Biochemist: The target is a GatB/YqeY domain-containing protein from Bacteroidota.

Target sequence: MSLKDMIYEDFFAAFKAQETDKKNFLSVIKGEIMNDIGRGTDPNDENVMKILKSVEKGLKETGTDQAKKELEYMASYMPELMSEEEVTKIVEGLIAEGKSDIGSIMKEFNSTYRGKADNGMVSNIVRSKLG

Starting binder: SEERRKFLEEILKEIEEIDPEEEDDEIDEAFESLLEEIEAFAPENSDEFIEEMEDVVPKGFMRFMKRIEEKLRKQ

A model of the two together, with the target as the first chain:
């Protein structure tokens, strides 16, 4: 089942349950997916995840109680990200294998862990360990 | 039963008749009316039939969303 379909199903479930706040939030996501389709963008999981990450970023920057609720409504769609400790352990292992530049380390890390860690956090850890 | 099957067929037909170009509020109202119609039918029926209806309507909504997507692609 696609990410798009899960979002549509959750929207309708919230609608049936009269969970108006959740329904309204998911309606915004549904609308963004439909805007993509109207522009000729395929609503595959990669493109839907771009919508979700953009919304998540805005909610984290807003930081209100309402934004925190909305982050909870979308949490199940978001990948569980690796902790700083988990990423550090892997990066140290790559350096121990003899990789010594950020480009090769990021390439090797992402060959296995693409989408499973915050890329900014990974790059910061790599720069710290190399420096 | 035949009454339940005929009711299911009518609900599915009503979903098919919802205009995908309506405003979101009008579409929501149409689905709300369907849910109320199901609830009104439910008192005389078993919990098992009620569960079947609760499966059918979300699937009808998903088919409706596919119709919206097709219209959007043809713009």
């Amino acid at each position: 089942m696609s990410l798009k379909d899960m979002i549509y199903e959750d929207f309708f479930a919230a609608f049936k349950a009269q969970e108006t706040d959740k329904k309204n939030f998911l309606s915004v996501i549904k609308g963004e997916i439909m805007n993509d389709i109207g522009r000729g963008t395929d609503p595959n999981d990669e493109n839907v995840m771009k919508i979700l990450k953009s919304v998540e970023k805005g909610l984290k920057e807003t930081g209100t109680d309402q934004a925190k609720k909305e982050l909870e409504y979308m949490a199940s769609y978001m990948p569980e990200l690796m902790s700083e400790e988990e990423v550090t352990k892997i990066v140290e292992g790559l350096i121990a294998e003899g990789k010594s530049d950020i480009g090769s380390i990021m390439k090797e890390f992402n060959s296995t862990y693409r989408g499973k860690a915050d890329n900014g956090m990974v790059s910061n850890i790599v720069r710290s360990k190399l420096g | 039963s035949e009454e339940r099957r005929k009711f299911l067929e009518e609900i599915l037909k009503e979903i098919e008749e919802i205009d995908p170009e309506e405003e979101d509020d009008e579409i929501d109202e149409a689905f709300e009316s369907l849910l109320e119609e199901i609830e009104a039918f439910a008192p005389e029926n078993s919990d098992e039939f009620i569960e079947e209806m609760e499966d059918v309507v979300p699937k009808g909504f998903m088919r409706f969303m596919k119709r919206i997507e097709e219209k959007l692609r043809k713009q």

Structural biologist: All structures and effects on binding here are computed, not measured.

Biochemist: The first variant is D24→E/L35→A/M65→F. The binder's D24 has no consistent target contact, L35 rests against the target's F15 and K16, and M65 against Y8 and K30. What happens?

Structural biologist: It is predicted to bind far worse, with no reliable placement on the target. Alanine may leave a gap, and a rigid ring may fit poorly where methionine can bend, but neither effect is isolated.

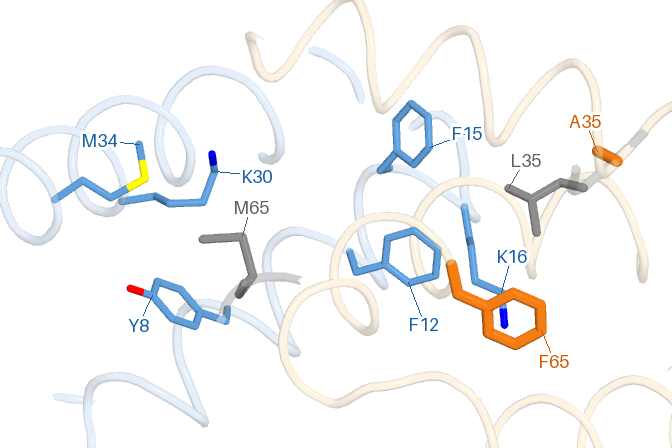
M65→F and L35→A overlaid on the earlier pose near target Y8, F15, K16 and K30, with old side chains gray, new ones orange and target residues blue. In every panel, a dashed line is a polar contact in that particular model; a bond that most other predictions lack is treated as absent in the text.

Biochemist: Next is F31→Y/L35→I/E69→D. F31 touches the target's F12 and F15. E69 lies against K4 and I37, forming a salt bridge with K4 and a hydrogen bond to Y8.

Structural biologist: Conservative as they look, these replacements together are predicted to impair binding severely. No trustworthy pose emerges to show which is responsible.

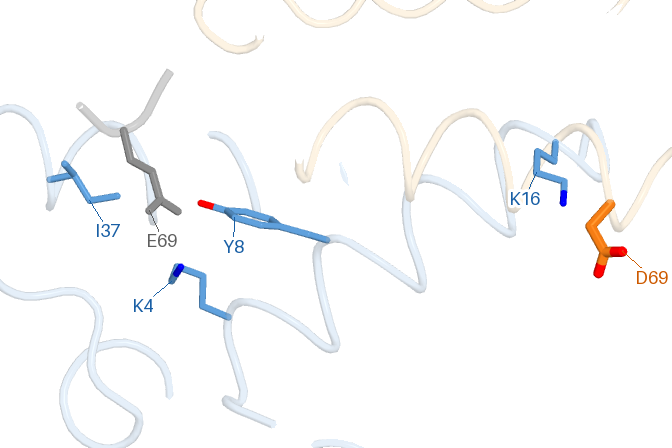
E69→D overlaid on the earlier pose, with target K4, Y8 and I37.

Biochemist: What about M62→Y alone? This methionine, in the binder's third helix, meets the target's D5, Y8 and E9.

Structural biologist: Tyrosine is predicted to diminish binding sharply, leaving the complex uncertain. Its stiff ring may be unable to follow the target's helix as methionine does.

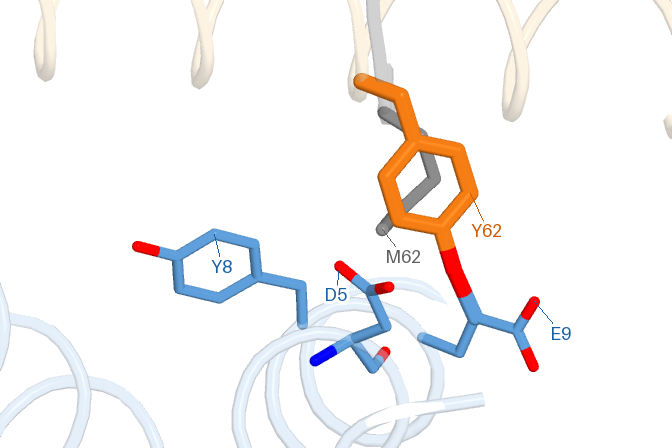
M62→Y beside target D5, Y8 and E9.

Biochemist: And E69→D by itself, shortening the partner of the target's K4, Y8 and I37?

Structural biologist: That is predicted to bind worse. Aspartate keeps the salt bridge and hydrogen bond, and the binder's R73 even gains a salt bridge with target D42. The contacts don't explain the loss, though a shorter reach might strain the geometry.

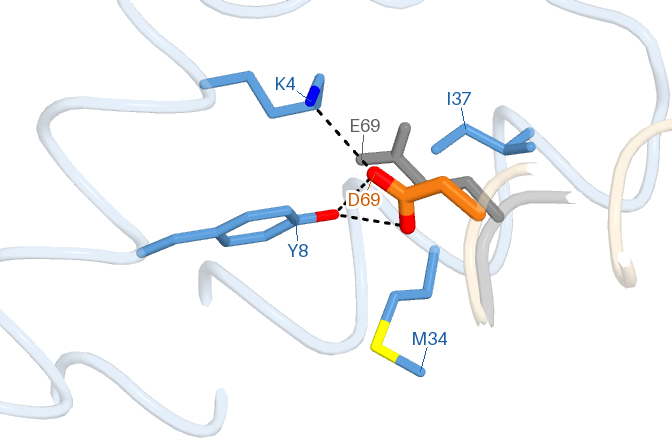
E69→D with target K4, Y8, M34 and I37.

Biochemist: How does M62→S fare against the target's D5, Y8 and E9?

Structural biologist: It is predicted to impair binding greatly, and the binder has no dependable pose. Serine is probably too small and polar to cover that surface, so bulk cannot be the only concern here.

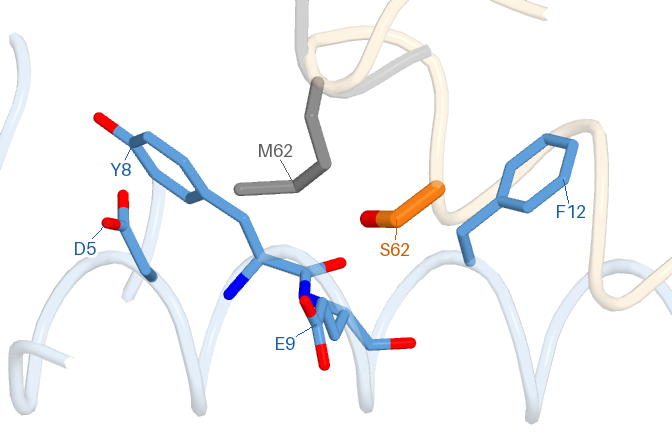
M62→S overlaid on the earlier pose, near target D5, Y8, E9 and F12.

Biochemist: Now D28→V/F31→I/E69→R. The binder's D28 touches target F15 and pairs with K23, F31 meets F12 and F15, and E69 pairs with K4.

Structural biologist: This variant is predicted to bind much worse, again without a credible arrangement. It removes an aromatic ring and both lysines' acidic partners, and could put a positive charge beside K4. Any of these might contribute.

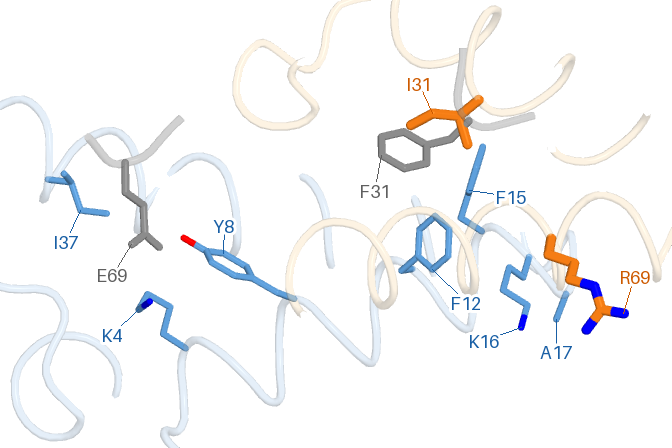
E69→R and F31→I overlaid on the earlier pose, with target K4, Y8, F12 and F15.

Biochemist: What does P58→Y do? The proline, in the binder's third helix, contacts the target's F12.

Structural biologist: It is predicted to improve binding, and becomes the working design. Tyrosine touches F12 and E9 and hydrogen-bonds to E9. The binder's E32 gains contact with F15, while F31 loses F12 and M62 loses E9. The gain could come from the new contacts or simply from removing proline from a helix.

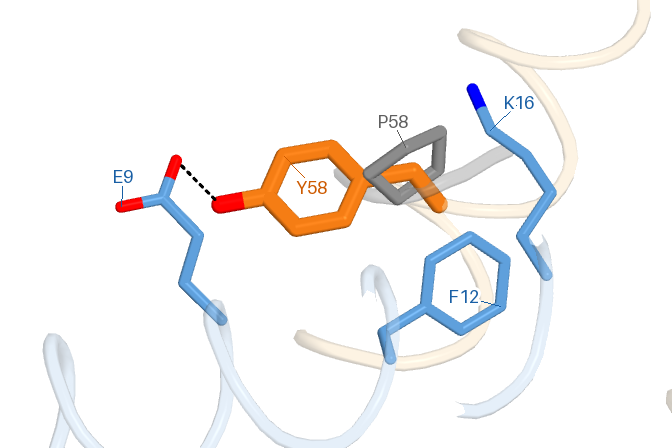
P58→Y with target E9, F12 and K16.

Biochemist: On that background, M62→W? The methionine now touches the target's D5 and Y8.

Structural biologist: Tryptophan is predicted to diminish binding substantially. It reaches D5, Y8 and E9, but the binder's F31 comes away from F15. Perhaps the large ring shifts the binder, disturbing the fit elsewhere.

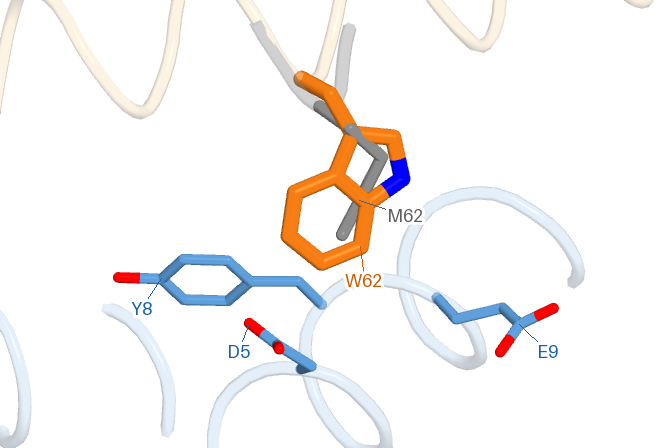
M62→W against target D5, Y8 and E9.

Biochemist: Then D28→E, lengthening the second-helix acid that meets the target's F15 and K23?

Structural biologist: Predicted binding is essentially unchanged, so the working design keeps aspartate. Glutamate retains the K23 salt bridge, trades F15 for F11 and hydrogen-bonds to S27, apparently an even exchange.

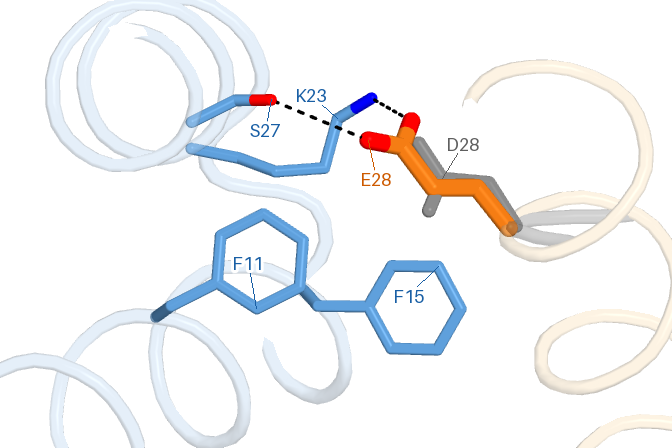
D28→E among target F11, F15, K23 and S27.

Biochemist: What about D28→E/Y58→A/F64→Q? D28 has those same partners, Y58 meets the target's E9 and F12, and F64 has no lasting target contact.

Structural biologist: The combination is predicted to boost binding, and all three replacements enter the working design. E28 touches F15, A58 touches F12, and Q64 stays off the target. F31 regains F12 and M62 regains E9, though F61 loses Y8. Helix-friendly alanine may give its neighbors room, but the credit cannot be divided. Tyrosine's hydrogen bond appears dispensable.

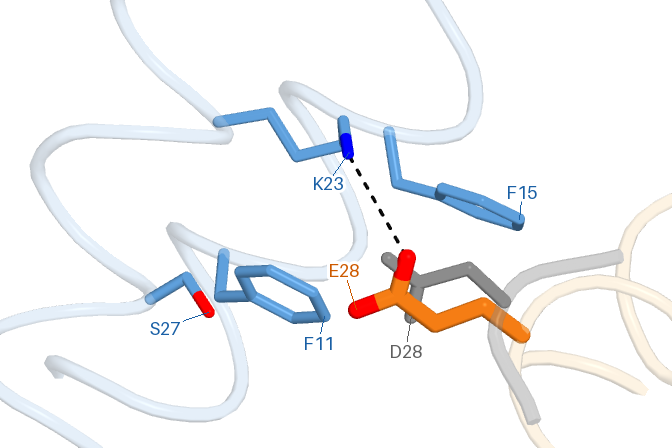
D28→E with target F11, F15, K23 and S27.

Biochemist: Next, L35→F/E54→Q/M62→A. In this design L35 touches the target's F12, F15 and K16, E54 forms a salt bridge with K16, and M62 spans D5, Y8 and E9.

Structural biologist: It is predicted to bind considerably worse. F35 keeps leucine's partners, Q54 exchanges the salt bridge for a hydrogen bond, and A62 no longer holds the target. M65 also loses K30, though new contacts appear elsewhere. The earlier results at 62 make alanine a suspect, without clearing the others.

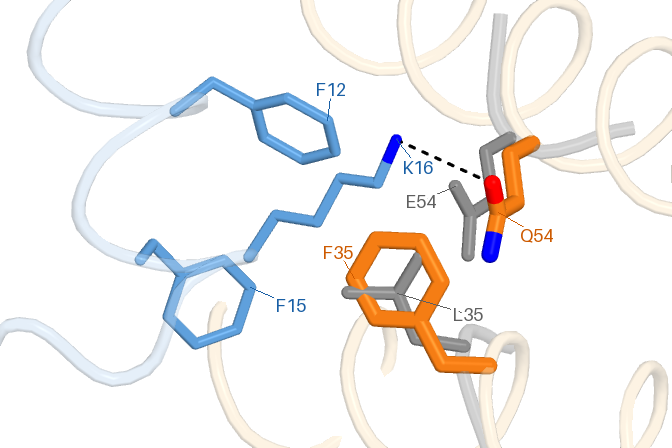
L35→F and E54→Q beside target F12, F15 and K16.

Biochemist: Suppose E28→D restores the shorter acid, where glutamate lies against the target's F15?

Structural biologist: The reversal is predicted to impair binding. Aspartate touches F11 and F15 and pairs with K30, but the binder's L35 loses F15 and E54 loses its K16 salt bridge. Glutamate's length may suit this background, although it made little difference alongside Y58 and F64.

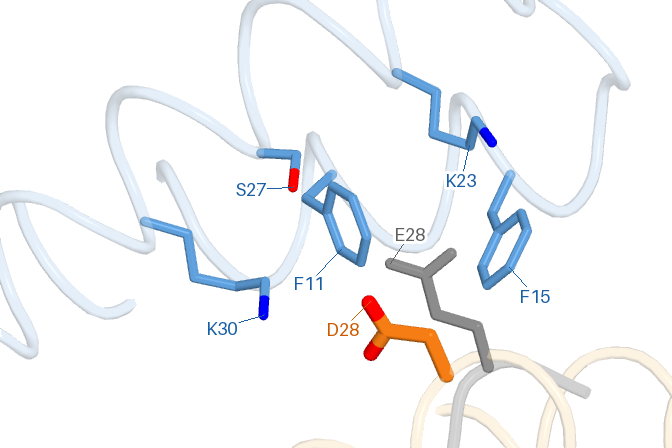
E28→D near target F11, F15, K23 and K30.

Biochemist: And E28→K, reversing the charge beside the target's F15?

Structural biologist: Lysine is predicted to diminish binding heavily, despite touching F11 and F15 and hydrogen-bonding to S27. Repulsion from the target's nearby K23 and K30 is a plausible reason.

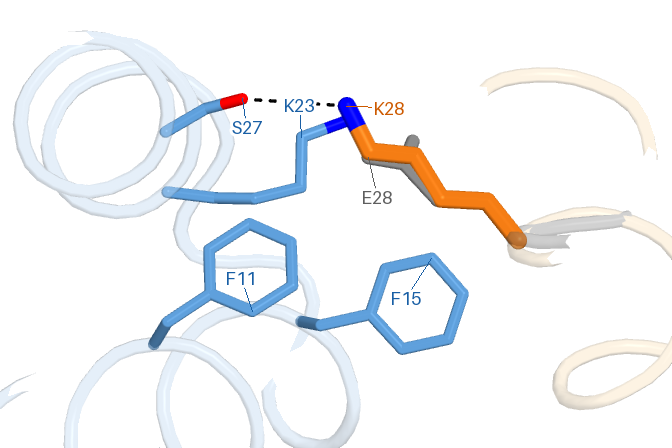
E28→K with target F11, F15, K23 and S27.

Biochemist: How about F61→L? This third-helix ring sits against the target's F11 and F12.

Structural biologist: With leucine, the design is predicted to bind far worse. L61 reaches only F12, the binder's V57 loses F12, and the E54 salt bridge to K16 disappears. New contacts elsewhere don't compensate. This aromatic patch seems to need a broad ring, not just a hydrophobic group.

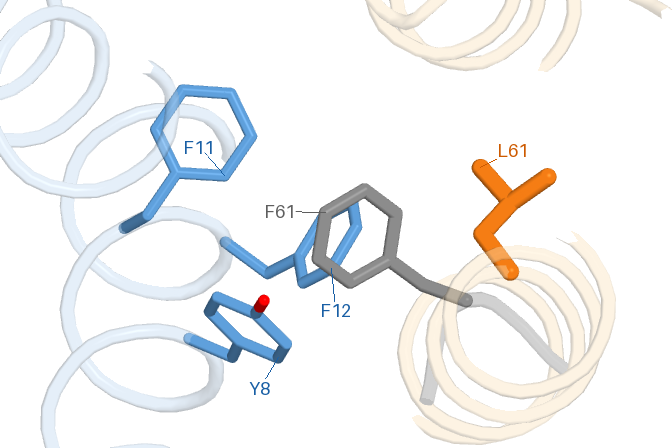
F61→L beside target Y8, F11 and F12.

Biochemist: What follows from E32→R, where the second-helix glutamate touches the target's F15?

Structural biologist: Arginine is predicted to improve binding and is carried into the working design. It keeps contact with F15, hydrogen-bonds to that residue's backbone and reaches Q18 in the adjoining loop, while V57 loses F12. Its long chain probably lies along the ring while its tip donates a hydrogen bond that glutamate cannot.

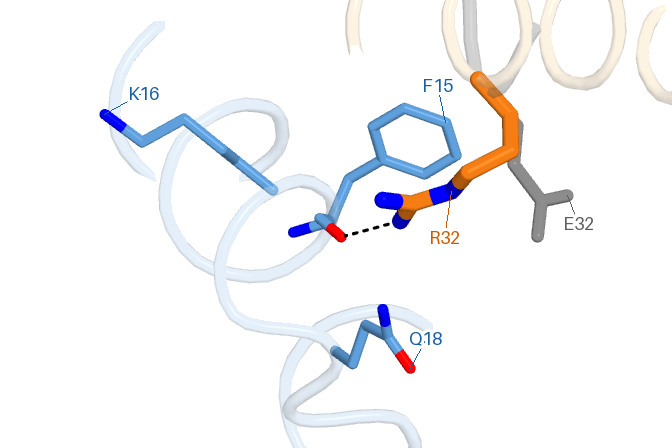
E32→R with target F15, K16 and Q18.

Biochemist: And L35→I alone, where leucine meets the target's F12, F15 and K16?

Structural biologist: It is predicted to bind about as well, so leucine stays. Isoleucine keeps F15 and K16 but misses F12, which V57 picks up, and E54 lies less closely against K16. A similarly sized hydrophobic side chain seems adequate.

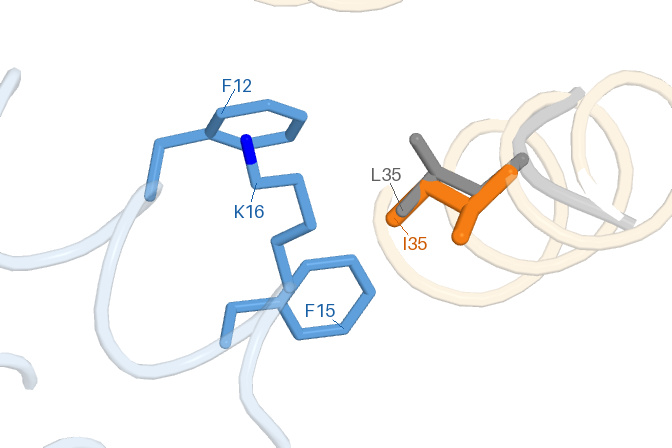
L35→I against target F12, F15 and K16.

Biochemist: Which design comes out best overall?

Structural biologist: The one carrying D28→E/E32→R/P58→A/F64→Q relative to the start. It is predicted to bind far better than the starting binder, with a confidently modelled interface.

Final binder: SEERRKFLEEILKEIEEIDPEEEDDEIEEAFRSLLEEIEAFAPENSDEFIEEMEDVVAKGFMRQMKRIEEKLRKQ

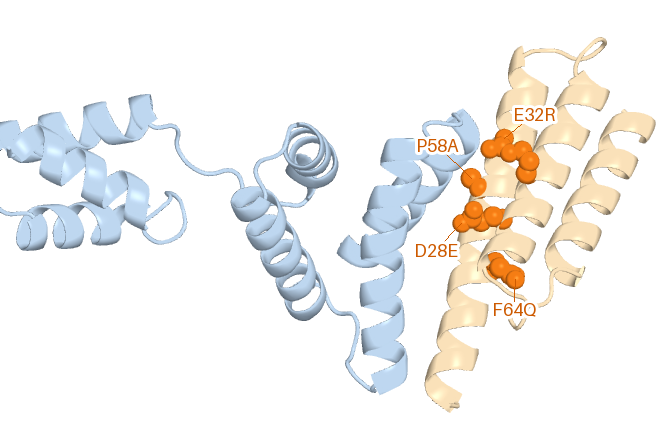
The whole final complex, with the target pale blue, the binder pale orange and side chains differing from the start as orange spheres.

Biochemist: So what does this target want from a binder?

Structural biologist: The predictions favor hydrophobic cover from the second and third helices over the target's Y8, F11, F12 and F15. The binder's F61 should stay aromatic, and position 62 prefers flexible methionine to tyrosine, tryptophan or serine. Leucine or isoleucine suits 35, and alanine serves at 58, where proline appears less suitable. F31, M65 and L72 complete the cover, the last against target M34, though none is tested alone.

Around that core, the predictions favor acids facing the target's lysines: E28 with K23, E69 with K4 and Y8, and, on weaker evidence, E54 with K16. Avoid shortening the glutamates at 28 and 69 or putting lysine at 28. Positive charge is favored at 32, where arginine can reach the backbone of the target's F15.